User: These are the two sequences I'm starting from.
Target, a YozE family protein from Mesorhizobium (this may be one domain of it): MTFNEFITSRRVVDNPYGDFIKQAQGDQCFPAIENWEQIVEYIRDRRLRRGATAAALTVWRHYLSKTRLN
Starting binder, an antibody Fv with a heavy and a light chain: VH: QVQLVQSGAEVKKTGSSVKVSCKASGYSGLPPQFHWVRQAPGQALEWMGHFFTYSGEAKYNDKFKGRVTLTVDRSMSTAYMELSSLRSEDTAMYYCKTDSDGRLYWGQGTMVTVSS VL: DIVMTQSPDSLAVSLGERATINCKSSQSLYASSGGKSLITWYQQKPGQPPKLLIYWASNRASGVPDRFSGSGSGTDFTLTISSLQAEDVAVYYCQNPVKYPLTFGQGTKVEIK

Modelled complex:
């Protein structure tokens, strides 16, 4: 399961985690993501607000837990 | 806003190499990635690969079997696609593509003609 | 490699009528938990680079008219033009944007009948 596939199946909840999901699902050019550094560069490119990195890290860790069984 | 300007048309002989440039302008940094797509005359679009600008990683379509090399010169804001061991079937329009601020940008295309 | 197979290869439709283009992937392009499918549709007119129409199977890109809609899931996807206009004459491509290599379909040429 890719990160992009994981994103498509997430519900948009009203919290910072959900704000990142909403941003990603609404982005017509959301890039193919394979690692954390690419998410950091995405945040920079899209000029996302302060706190976006912490929110995205929570999403990334959730993705990793779903794909690595730990 | 981002604009992608590609290098000019090329006429090459079989067995040689071509290097197409794609300069990004109007962006305060570099786009996070560049894709390369080609289209032979009257044929379908063909994905060649992409390059992640800051990590320096590339992914290639195995169809090209190591003949494609993608790079980015960060100081020049320029992506490069090099195709080696050219064959007549490599005659195509070559496009670079990227995104910025949720908008998709294509270069104007570079026609590469390969003849014996 | 994921093979993207479009049908038909060409399609002639009268102005104002519905055009339907199908795309089938050789593997599933979405998470099994009911997420949106990750398929992209492009429009290409002669002498121009492709233009993004639809992303994530059903979302219209910015500036794309309402007559364009995308649907489908798993391996079977559809682009629909509800009322064909003269400016819609083009070749349409589906693309797998997520599983390497990021392959395109062979294209569907849409013409006025």
């Amino acid at each position: 399961m890719t990160f992009n596939e994981f994103i498509t199946s997430r519900r948009v909840v009203d919290n910072p985690y959900g704000d990142f999901i909403k941003q990603a699902q609404g982005d017509q050019c959301f890039p193919a993501i394979e690692n954390w550094e690419q998410i950091v560069e995405y945040i920079r490119d899209r000029r996302l607000r302060r706190g976006a990195t912490a929110a995205a890290l929570t999403v990334w860790r959730h993705y990793l837990s779903k794909t690595r069984l730990n | 806003q981002v604009q992608l300007v590609q290098s000019g048309a090329e006429v090459k002989k079989t067995g040689s190499s071509v290097k197409v440039s794609c300069k990004a302008s109007g962006y305060s940094g570099l786009p996070p990635q560049f894709h390369w797509v080609r289209q032979a005359p009257g044929q379908a679009l063909e994905w060649m690969g992409h390059f992640f600008t800051y990590s320096g990683e590339a992914k290639y379509n195995d169809k090209f079997k190591g003949r494609v090399t993608l790079t980015v010169d960060r100081s020049m804001s320029t992506a490069y696609m090099e195709l080696s061991s050219l064959r007549s079937e490599d005659t195509a329009m070559y496009y670079c593509k990227t995104d910025s601020d949720g908008r998709l940008y294509w270069g104007q295309g570079t026609m590469v003609t390969v003849s014996s | 490699d994921i093979v993207m197979t479009q049908s038909p290869d060409s399609l002639a439709v009268s102005l104002g009528e519905r055009a339907t283009i199908n795309c089938k992937s050789s593997q599933s392009l979405y998470a099994s938990s009911g997420g949106k499918s990750l398929i992209t549709w492009y429009q290409q007119k002669p002498g121009q680079p492709p233009k993004l129409l639809i992303y994530w199977a059903s979302n219209r890109a910015s500036g794309v008219p309402d007559r364009f809609s995308g649907s489908g899931s798993g391996t079977d996807f559809t682009l629909t033009i509800s009322s064909l206009q003269a400016e819609d004459v083009a070749v349409y491509y589906c693309q797998n944007p997520v599983k390497y290599p990021l392959t395109f379909g062979q294209g569907t040429k849409v013409e006025i009948k």
Where on the target does this antibody sit?

Advisor: It covers a patch made of helices and the loops between them. The light chain lies mostly over the first helix, around the target's Asn4, Glu5 and Thr8, and reaches Gln25 to Gln28. The heavy chain lies over the stretch from Glu34 to Arg47, which is rich in acidic residues: Glu34, Glu37, Glu41 and Asp45. Cys29 and Arg46 also meet the heavy chain. Residues are numbered sequentially along each chain.

Everything here, structures and effects alike, is computed by modelling the complex and scoring its interface; nothing is measured, and whether any of these antibodies really binds is unknown. Each design is compared with the template, meaning the best design so far, and replaces it only if it is predicted to be better.

User: Start with heavy Tyr54, in CDR-H2. What does Y54R do?

Advisor: Y54R leaves predicted affinity about where it was, so the template stays. In the template, heavy Tyr54 packs against the target's Glu41. The arginine keeps that packing and adds contact with Arg44, but this puts two positive charges close together. Attraction to Glu41 and repulsion from Arg44 may roughly offset each other.

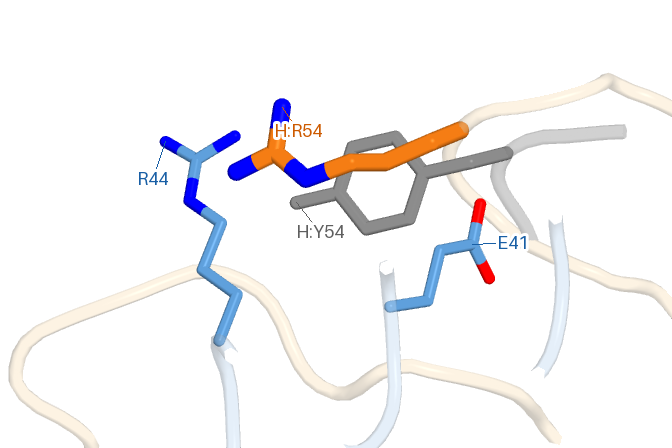
Close-up of heavy Y54R with target residues Glu41 and Arg44; the old side chain is gray, the new one orange and the target's residues blue. The close-ups each come from a single predicted structure, whose polar contacts are dashed; the text follows the consensus of the predictions, so the two can differ.

User: Heavy Glu57 is also in CDR-H2, and it carries a negative charge. What about E57Q?

Advisor: The predicted effect is neutral, and the template is kept. Heavy Glu57 sits near the target's Glu34, a pairing of like charges. Glutamine is similar in size but uncharged, and it hydrogen-bonds to Asn35. Removing a repulsion and gaining a hydrogen bond sounds helpful, yet the contacts don't explain why there is no net gain.

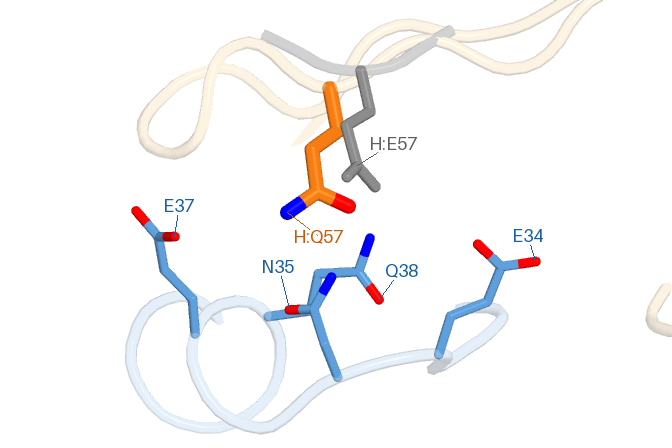
Close-up of heavy E57Q with target residues Glu34, Asn35, Glu37 and Gln38.

User: Next to those is a small residue, heavy Ser55. Could a large aromatic side chain do more there, as in S55Y?

Advisor: S55Y is a poorer predicted binder, so the template is unchanged. Heavy Ser55 makes only slight contact with the target's Glu37 and Gln38. With tyrosine, the model no longer places this part of the interface confidently, so there are no new contacts to interpret. The likeliest reason is size: tyrosine is far bulkier than serine and may not fit.

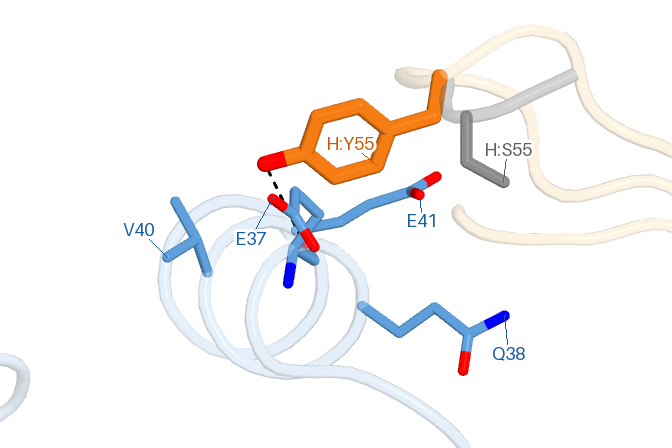
Close-up of heavy S55Y with target residues Glu37, Gln38, Val40 and Glu41.

User: Now the light chain. Tyr30 is in CDR-L1, on the side facing the first helix. How does Y30K fare?

Advisor: Predicted affinity hardly moves with Y30K, and the template stays. Light Tyr30 only grazes the target's Glu5, and so does the lysine that replaces it. Opposite charges attract, but no salt bridge forms in the model, which may be why the added charge brings no benefit.

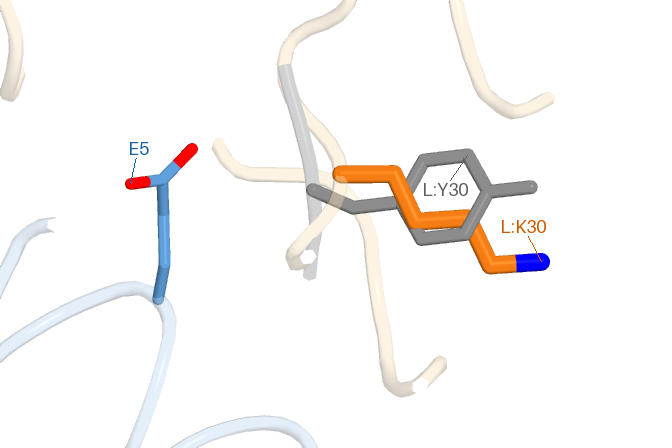
Close-up of light Y30K with target residue Glu5.

User: Back to the heavy chain, at Asp101 in CDR-H3. What happens when the side chain is cut short with D101A?

Advisor: D101A is computed to be unfavorable, and the template is retained. The backbone of heavy Asp101 hydrogen-bonds to the target's Asp45. With alanine, the model gives no reliable placement here, so whether that bond survives can't be read. The contacts alone don't say why so small a change costs predicted affinity.

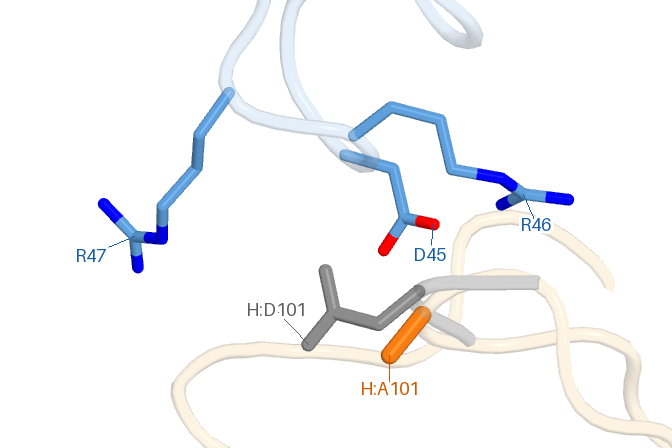
Close-up of heavy D101A with target residues Asp45, Arg46 and Arg47.

User: And if that side chain is removed altogether, with D101G?

Advisor: D101G scores level with the template, which therefore stays. Heavy Gly101 keeps the backbone hydrogen bond to the target's Asp45. This suggests that the aspartate's charge isn't essential at this position, since glycine has no side chain and still holds the contact. It also means that the loss with alanine can't simply be put down to the missing charge.

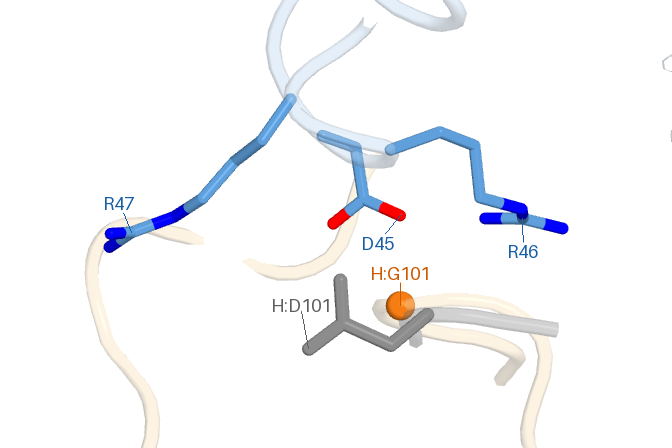
Close-up of heavy D101G with target residues Asp45, Arg46 and Arg47.

User: Return to heavy Tyr54. Instead of a charge, suppose it becomes a greasy, non-aromatic residue: Y54L.

Advisor: Y54L is about as good a predicted binder as the template, but no better, so it isn't carried forward. Heavy Tyr54 packs on the target's Glu41, and leucine packs on both Glu37 and Glu41. The extra contact may be worth little because a greasy side chain gains little from acidic neighbors. In this template, position 54 accepts tyrosine, arginine or leucine almost equally.

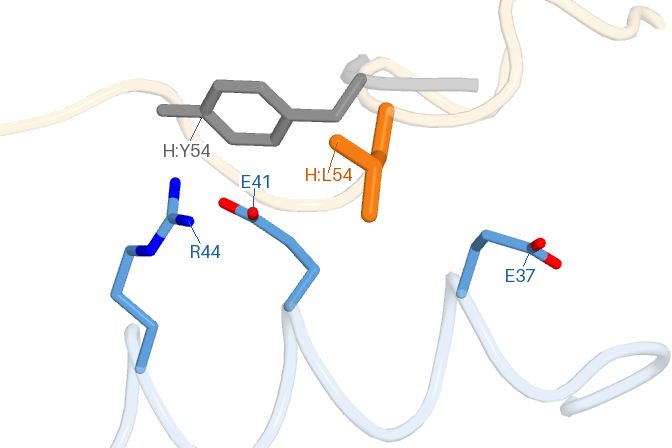
Close-up of heavy Y54L with target residues Glu37, Glu41 and Arg44.

User: Light Leu38 is in CDR-L1, over the first helix. Would a larger hydrophobic residue suit it, as in L38W?

Advisor: L38W lowers predicted affinity, and the template remains. Light Leu38 packs on the target's Asn4, Glu5 and Thr8, a central contact for the light chain. With tryptophan, the model loses confidence in the arrangement. Tryptophan is much larger than leucine, so crowding against the helix is a reasonable guess, though no clear structure shows it.

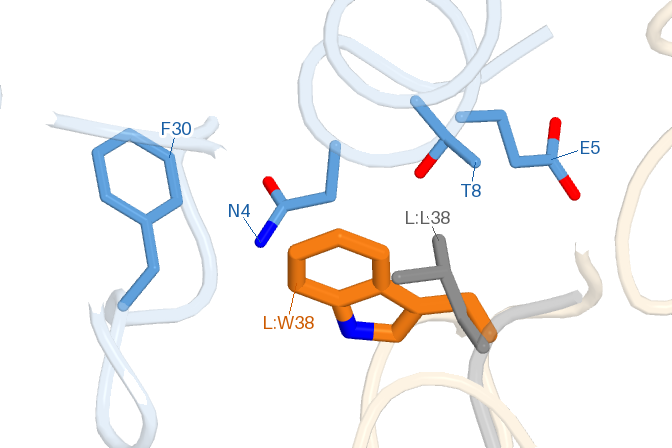
Close-up of light L38W with target residues Asn4, Glu5, Thr8 and Phe30.

User: Light Ser62, in CDR-L2, is at the other end of the light chain's footprint. What does S62H do?

Advisor: Its predicted effect is negligible, so the template is kept. The backbone of light Ser62 hydrogen-bonds to the target's Gln28, and the backbone of His62 does the same. Because that contact doesn't depend on the side chain, it is unsurprising that the substitution changes little. The histidine adds no contact of its own.

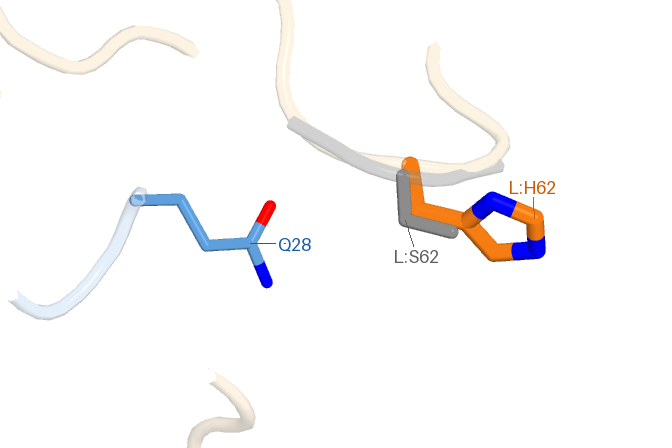
Close-up of light S62H with target residue Gln28.

User: Heavy Lys59 is a charged residue in CDR-H2. Does it need its charge, or will K59N do?

Advisor: K59N is a poorer predicted binder, and the template stays. Heavy Lys59 forms a salt bridge with the target's Glu34. Asparagine is polar but neutral, so it can't replace that pairing, and the model no longer settles on a dependable arrangement here. Loss of the opposite charge is the probable cause.

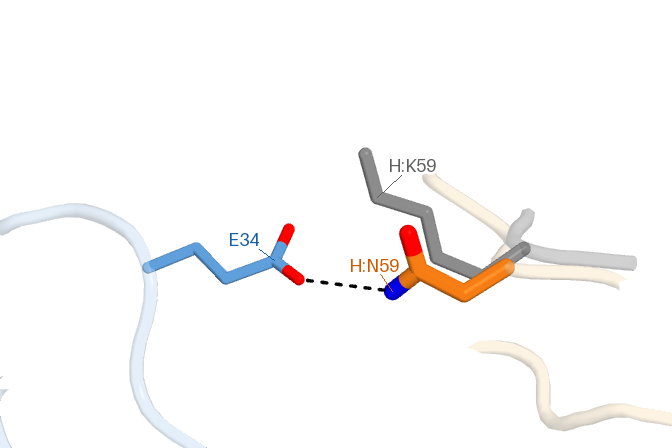
Close-up of heavy K59N with target residue Glu34.

User: Heavy Pro32 is in CDR-H1. What if it becomes leucine, P32L?

Advisor: Predicted affinity rises strongly, and P32L becomes the new template. Heavy Pro32 packs only on the target's Asp45. Leu32 packs on Pro31, Glu41, Tyr42 and Asp45. Leucine is larger and more flexible than proline, and Pro31 and Tyr42 offer it hydrophobic surface, which probably accounts for much of the gain.

Neighbors change as well. Heavy Phe52 now packs on Pro31, heavy Ser55 hydrogen-bonds to Glu41, and the side chain of light Tyr100 hydrogen-bonds to the backbone of Ala32.

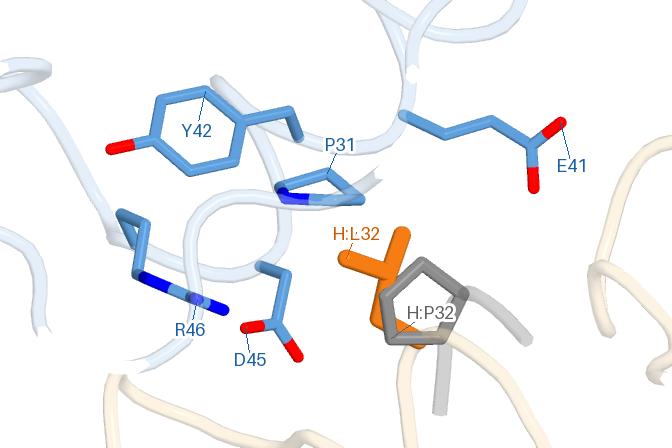
Close-up of heavy P32L with target residues Pro31, Glu41, Tyr42, Asp45 and Arg46.

User: With Leu32 in place, go back to light Tyr30. This time it shrinks: Y30S.

Advisor: Y30S is computed to be favorable, and it joins P32L in the template. The contacts don't explain why. Light Tyr30 only brushes the target's Glu5 and Thr8, and Ser30 only brushes Glu5. Elsewhere, light Tyr100 even loses its hydrogen bond to the backbone of Ala32. At most, the result suggests that a large aromatic ring isn't needed at this edge.

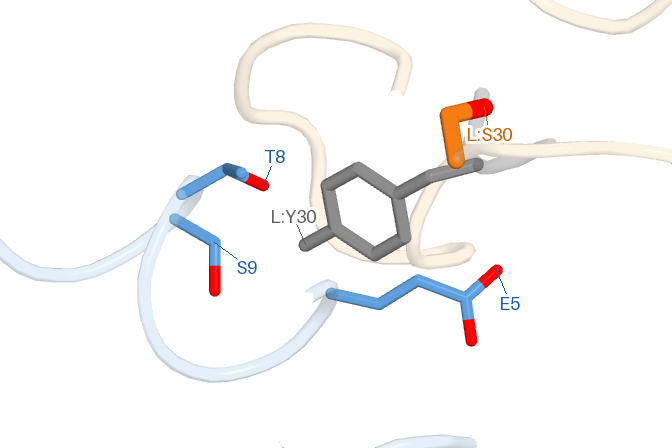
Close-up of light Y30S with target residues Glu5, Thr8 and Ser9.

User: Now that the template has changed, is Y54R on the heavy chain worth another look?

Advisor: In this setting the predicted effect of Y54R is positive, and the template now carries all three substitutions. Heavy Tyr54 already packs on the target's Glu41 and Arg44, and its backbone hydrogen-bonds to Glu41. Arg54 keeps all of this, and again its charge lies near that of Arg44.

Attraction to Glu41 may help, but it was available in the first attempt too, when nothing was gained. The surroundings must therefore matter, and since both Leu32 and Ser30 are new, neither can be singled out. The changes elsewhere are mixed: light Ala31 gains packing on Met1, while heavy Leu104 loses its packing on Cys29.

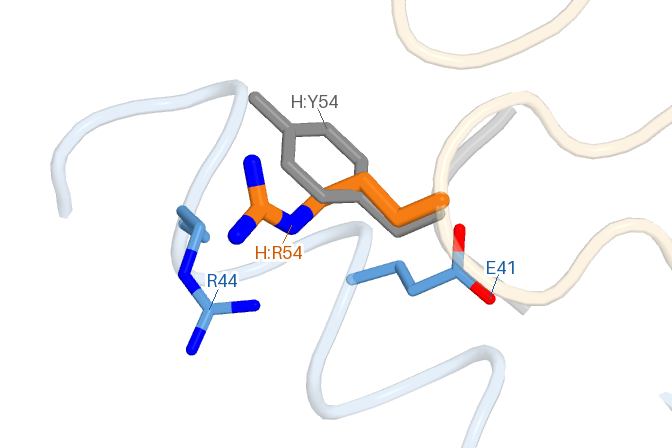
Close-up of heavy Y54R, made in the newer template, with target residues Glu41 and Arg44.

User: Light Pro97 is in CDR-L3. Can it give up its rigid ring for a small polar residue, P97T?

Advisor: P97T brings a drop in predicted affinity, so the template holds. Light Pro97 has only a slight contact with the target's Ala32, and Thr97 has no lasting one. The larger differences are at a distance. Light Ser30 loses a backbone hydrogen bond to Glu5, and light Tyr55 loses both its packing on Gly26 and its hydrogen bond to that residue's backbone.

Some packing is gained, by heavy Leu104 on Cys29, light Lys36 on Thr8 and light Val98 on Glu5. Proline is more rigid than threonine, so it may help to hold the loop in shape, but that is only an inference.

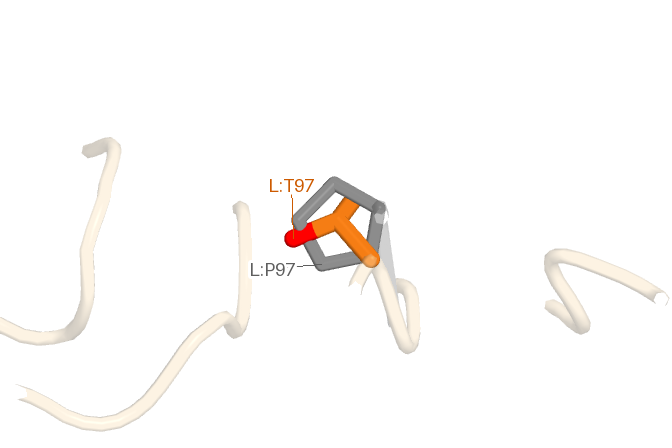
Close-up of light P97T, with no target residue close enough to be drawn.

User: Heavy Glu57 could also be tried again in this template. What does E57Q do now?

Advisor: Once more, E57Q makes no real difference to predicted affinity, and the template is kept. Heavy Glu57 lies near the target's Glu34, with like charges facing, but it also hydrogen-bonds to Asn35 and Gln38. Gln57 keeps those bonds, adds one to Glu37 and packs on Gln38. A close contact between the like charges of heavy Asp99 and the target's Asp45 also disappears. Even so, the contacts that look better don't become a predicted gain, just as in the earlier template.

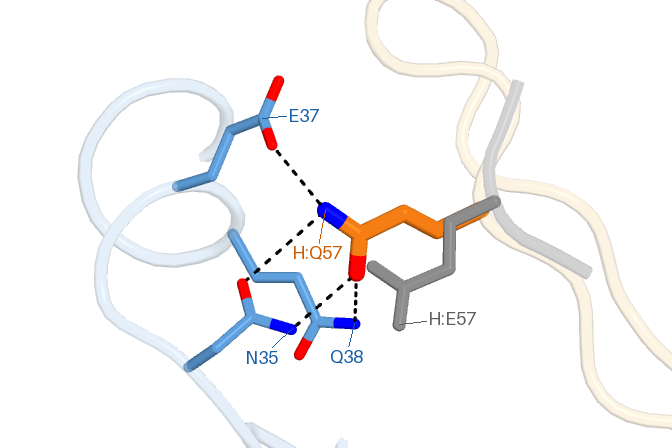
Close-up of heavy E57Q, made in the newer template, with target residues Asn35, Glu37 and Gln38.

User: Heavy Phe52 is an aromatic residue in CDR-H2. What if it turns small and polar, F52N?

Advisor: F52N is a far poorer predicted binder, and the template stands. Heavy Phe52 packs on the target's Pro31, Gln38 and Glu41, whereas Asn52 keeps only a hydrogen bond to Glu41. Heavy Leu32 also loses its packing on Pro31 and Tyr42, and the backbone of heavy Arg54 loses its hydrogen bond to Glu41.

New packing by heavy Leu104 on Cys29 and light Tyr100 on Ala32 doesn't make up for this. The likely reason is the loss of a broad hydrophobic surface that a small polar residue can't supply.

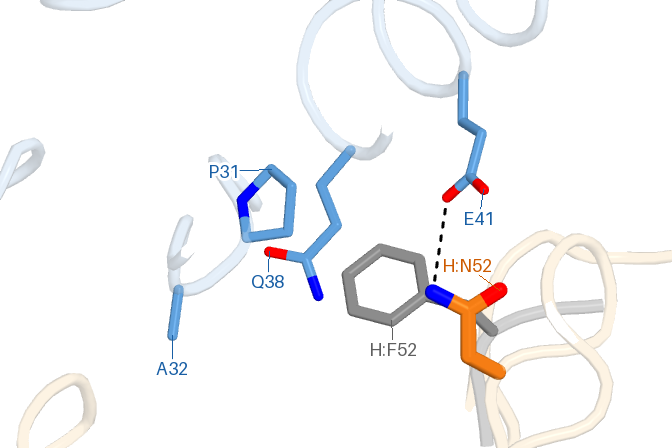
Close-up of heavy F52N with target residues Pro31, Ala32, Gln38 and Glu41.

User: So which design comes out best overall?

Advisor: The template that carries heavy P32L, light Y30S and heavy Y54R. It is predicted to be far better than the starting antibody, and its modelled interface is confident.
Final design, heavy and light chains: VH: QVQLVQSGAEVKKTGSSVKVSCKASGYSGLPLQFHWVRQAPGQALEWMGHFFTRSGEAKYNDKFKGRVTLTVDRSMSTAYMELSSLRSEDTAMYYCKTDSDGRLYWGQGTMVTVSS VL: DIVMTQSPDSLAVSLGERATINCKSSQSLSASSGGKSLITWYQQKPGQPPKLLIYWASNRASGVPDRFSGSGSGTDFTLTISSLQAEDVAVYYCQNPVKYPLTFGQGTKVEIK

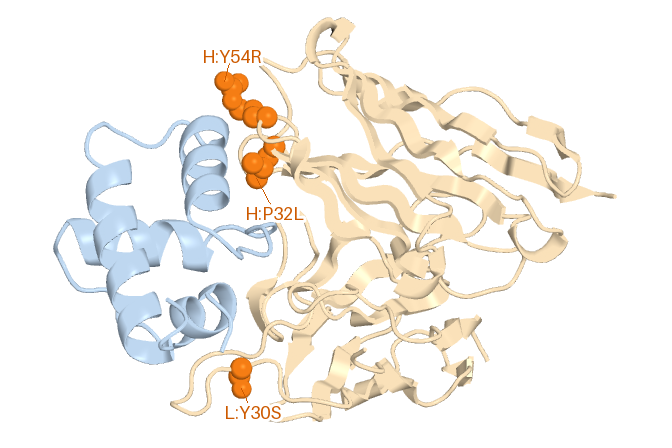
The whole final complex, with the target in pale blue, the binder in pale orange, and the side chains that differ from the start shown as orange spheres.

User: What does this target want from a binder, then?

Advisor: The predictions favor a hydrophobic pair on the heavy chain: leucine at 32 and phenylalanine at 52, gathered around the target's Pro31 and Glu41, with Leu32 also reaching Tyr42. Proline at 32 does much less, and asparagine at 52 is strongly disfavored. Beside them, lysine at 59 should keep its positive charge for Glu34.

Size matters too. Heavy 55 favors small serine over tyrosine, and light 38 favors leucine over tryptophan against the first helix. Light 97 favors proline over threonine, though its own contact is slight.

Other positions are more forgiving. Heavy 57 takes glutamate or glutamine equally in both templates, and light 62 takes serine or histidine, because its backbone makes the contact. Heavy 101 accepts aspartate or glycine but not alanine, for reasons that remain unclear. Heavy 54 tolerates tyrosine, leucine or arginine at first, and arginine helps only after Leu32 and Ser30 are both present. Light 30 gains from serine in the Leu32 template, while lysine is neutral in the starting one; these were tried in different settings, so they aren't a direct comparison.

The salt bridges from heavy Asp99 to Arg46 and from light Lys99 to Glu5 look sensible to keep, but no substitution tests them. Overall, the predictions favor filling the Pro31 and Tyr42 surface with hydrophobic side chains, matching the acidic Glu34 with positive charge, and avoiding bulk where the fit is already close. They also favor retrying a neutral substitution once its surroundings change, though a second try may be neutral again.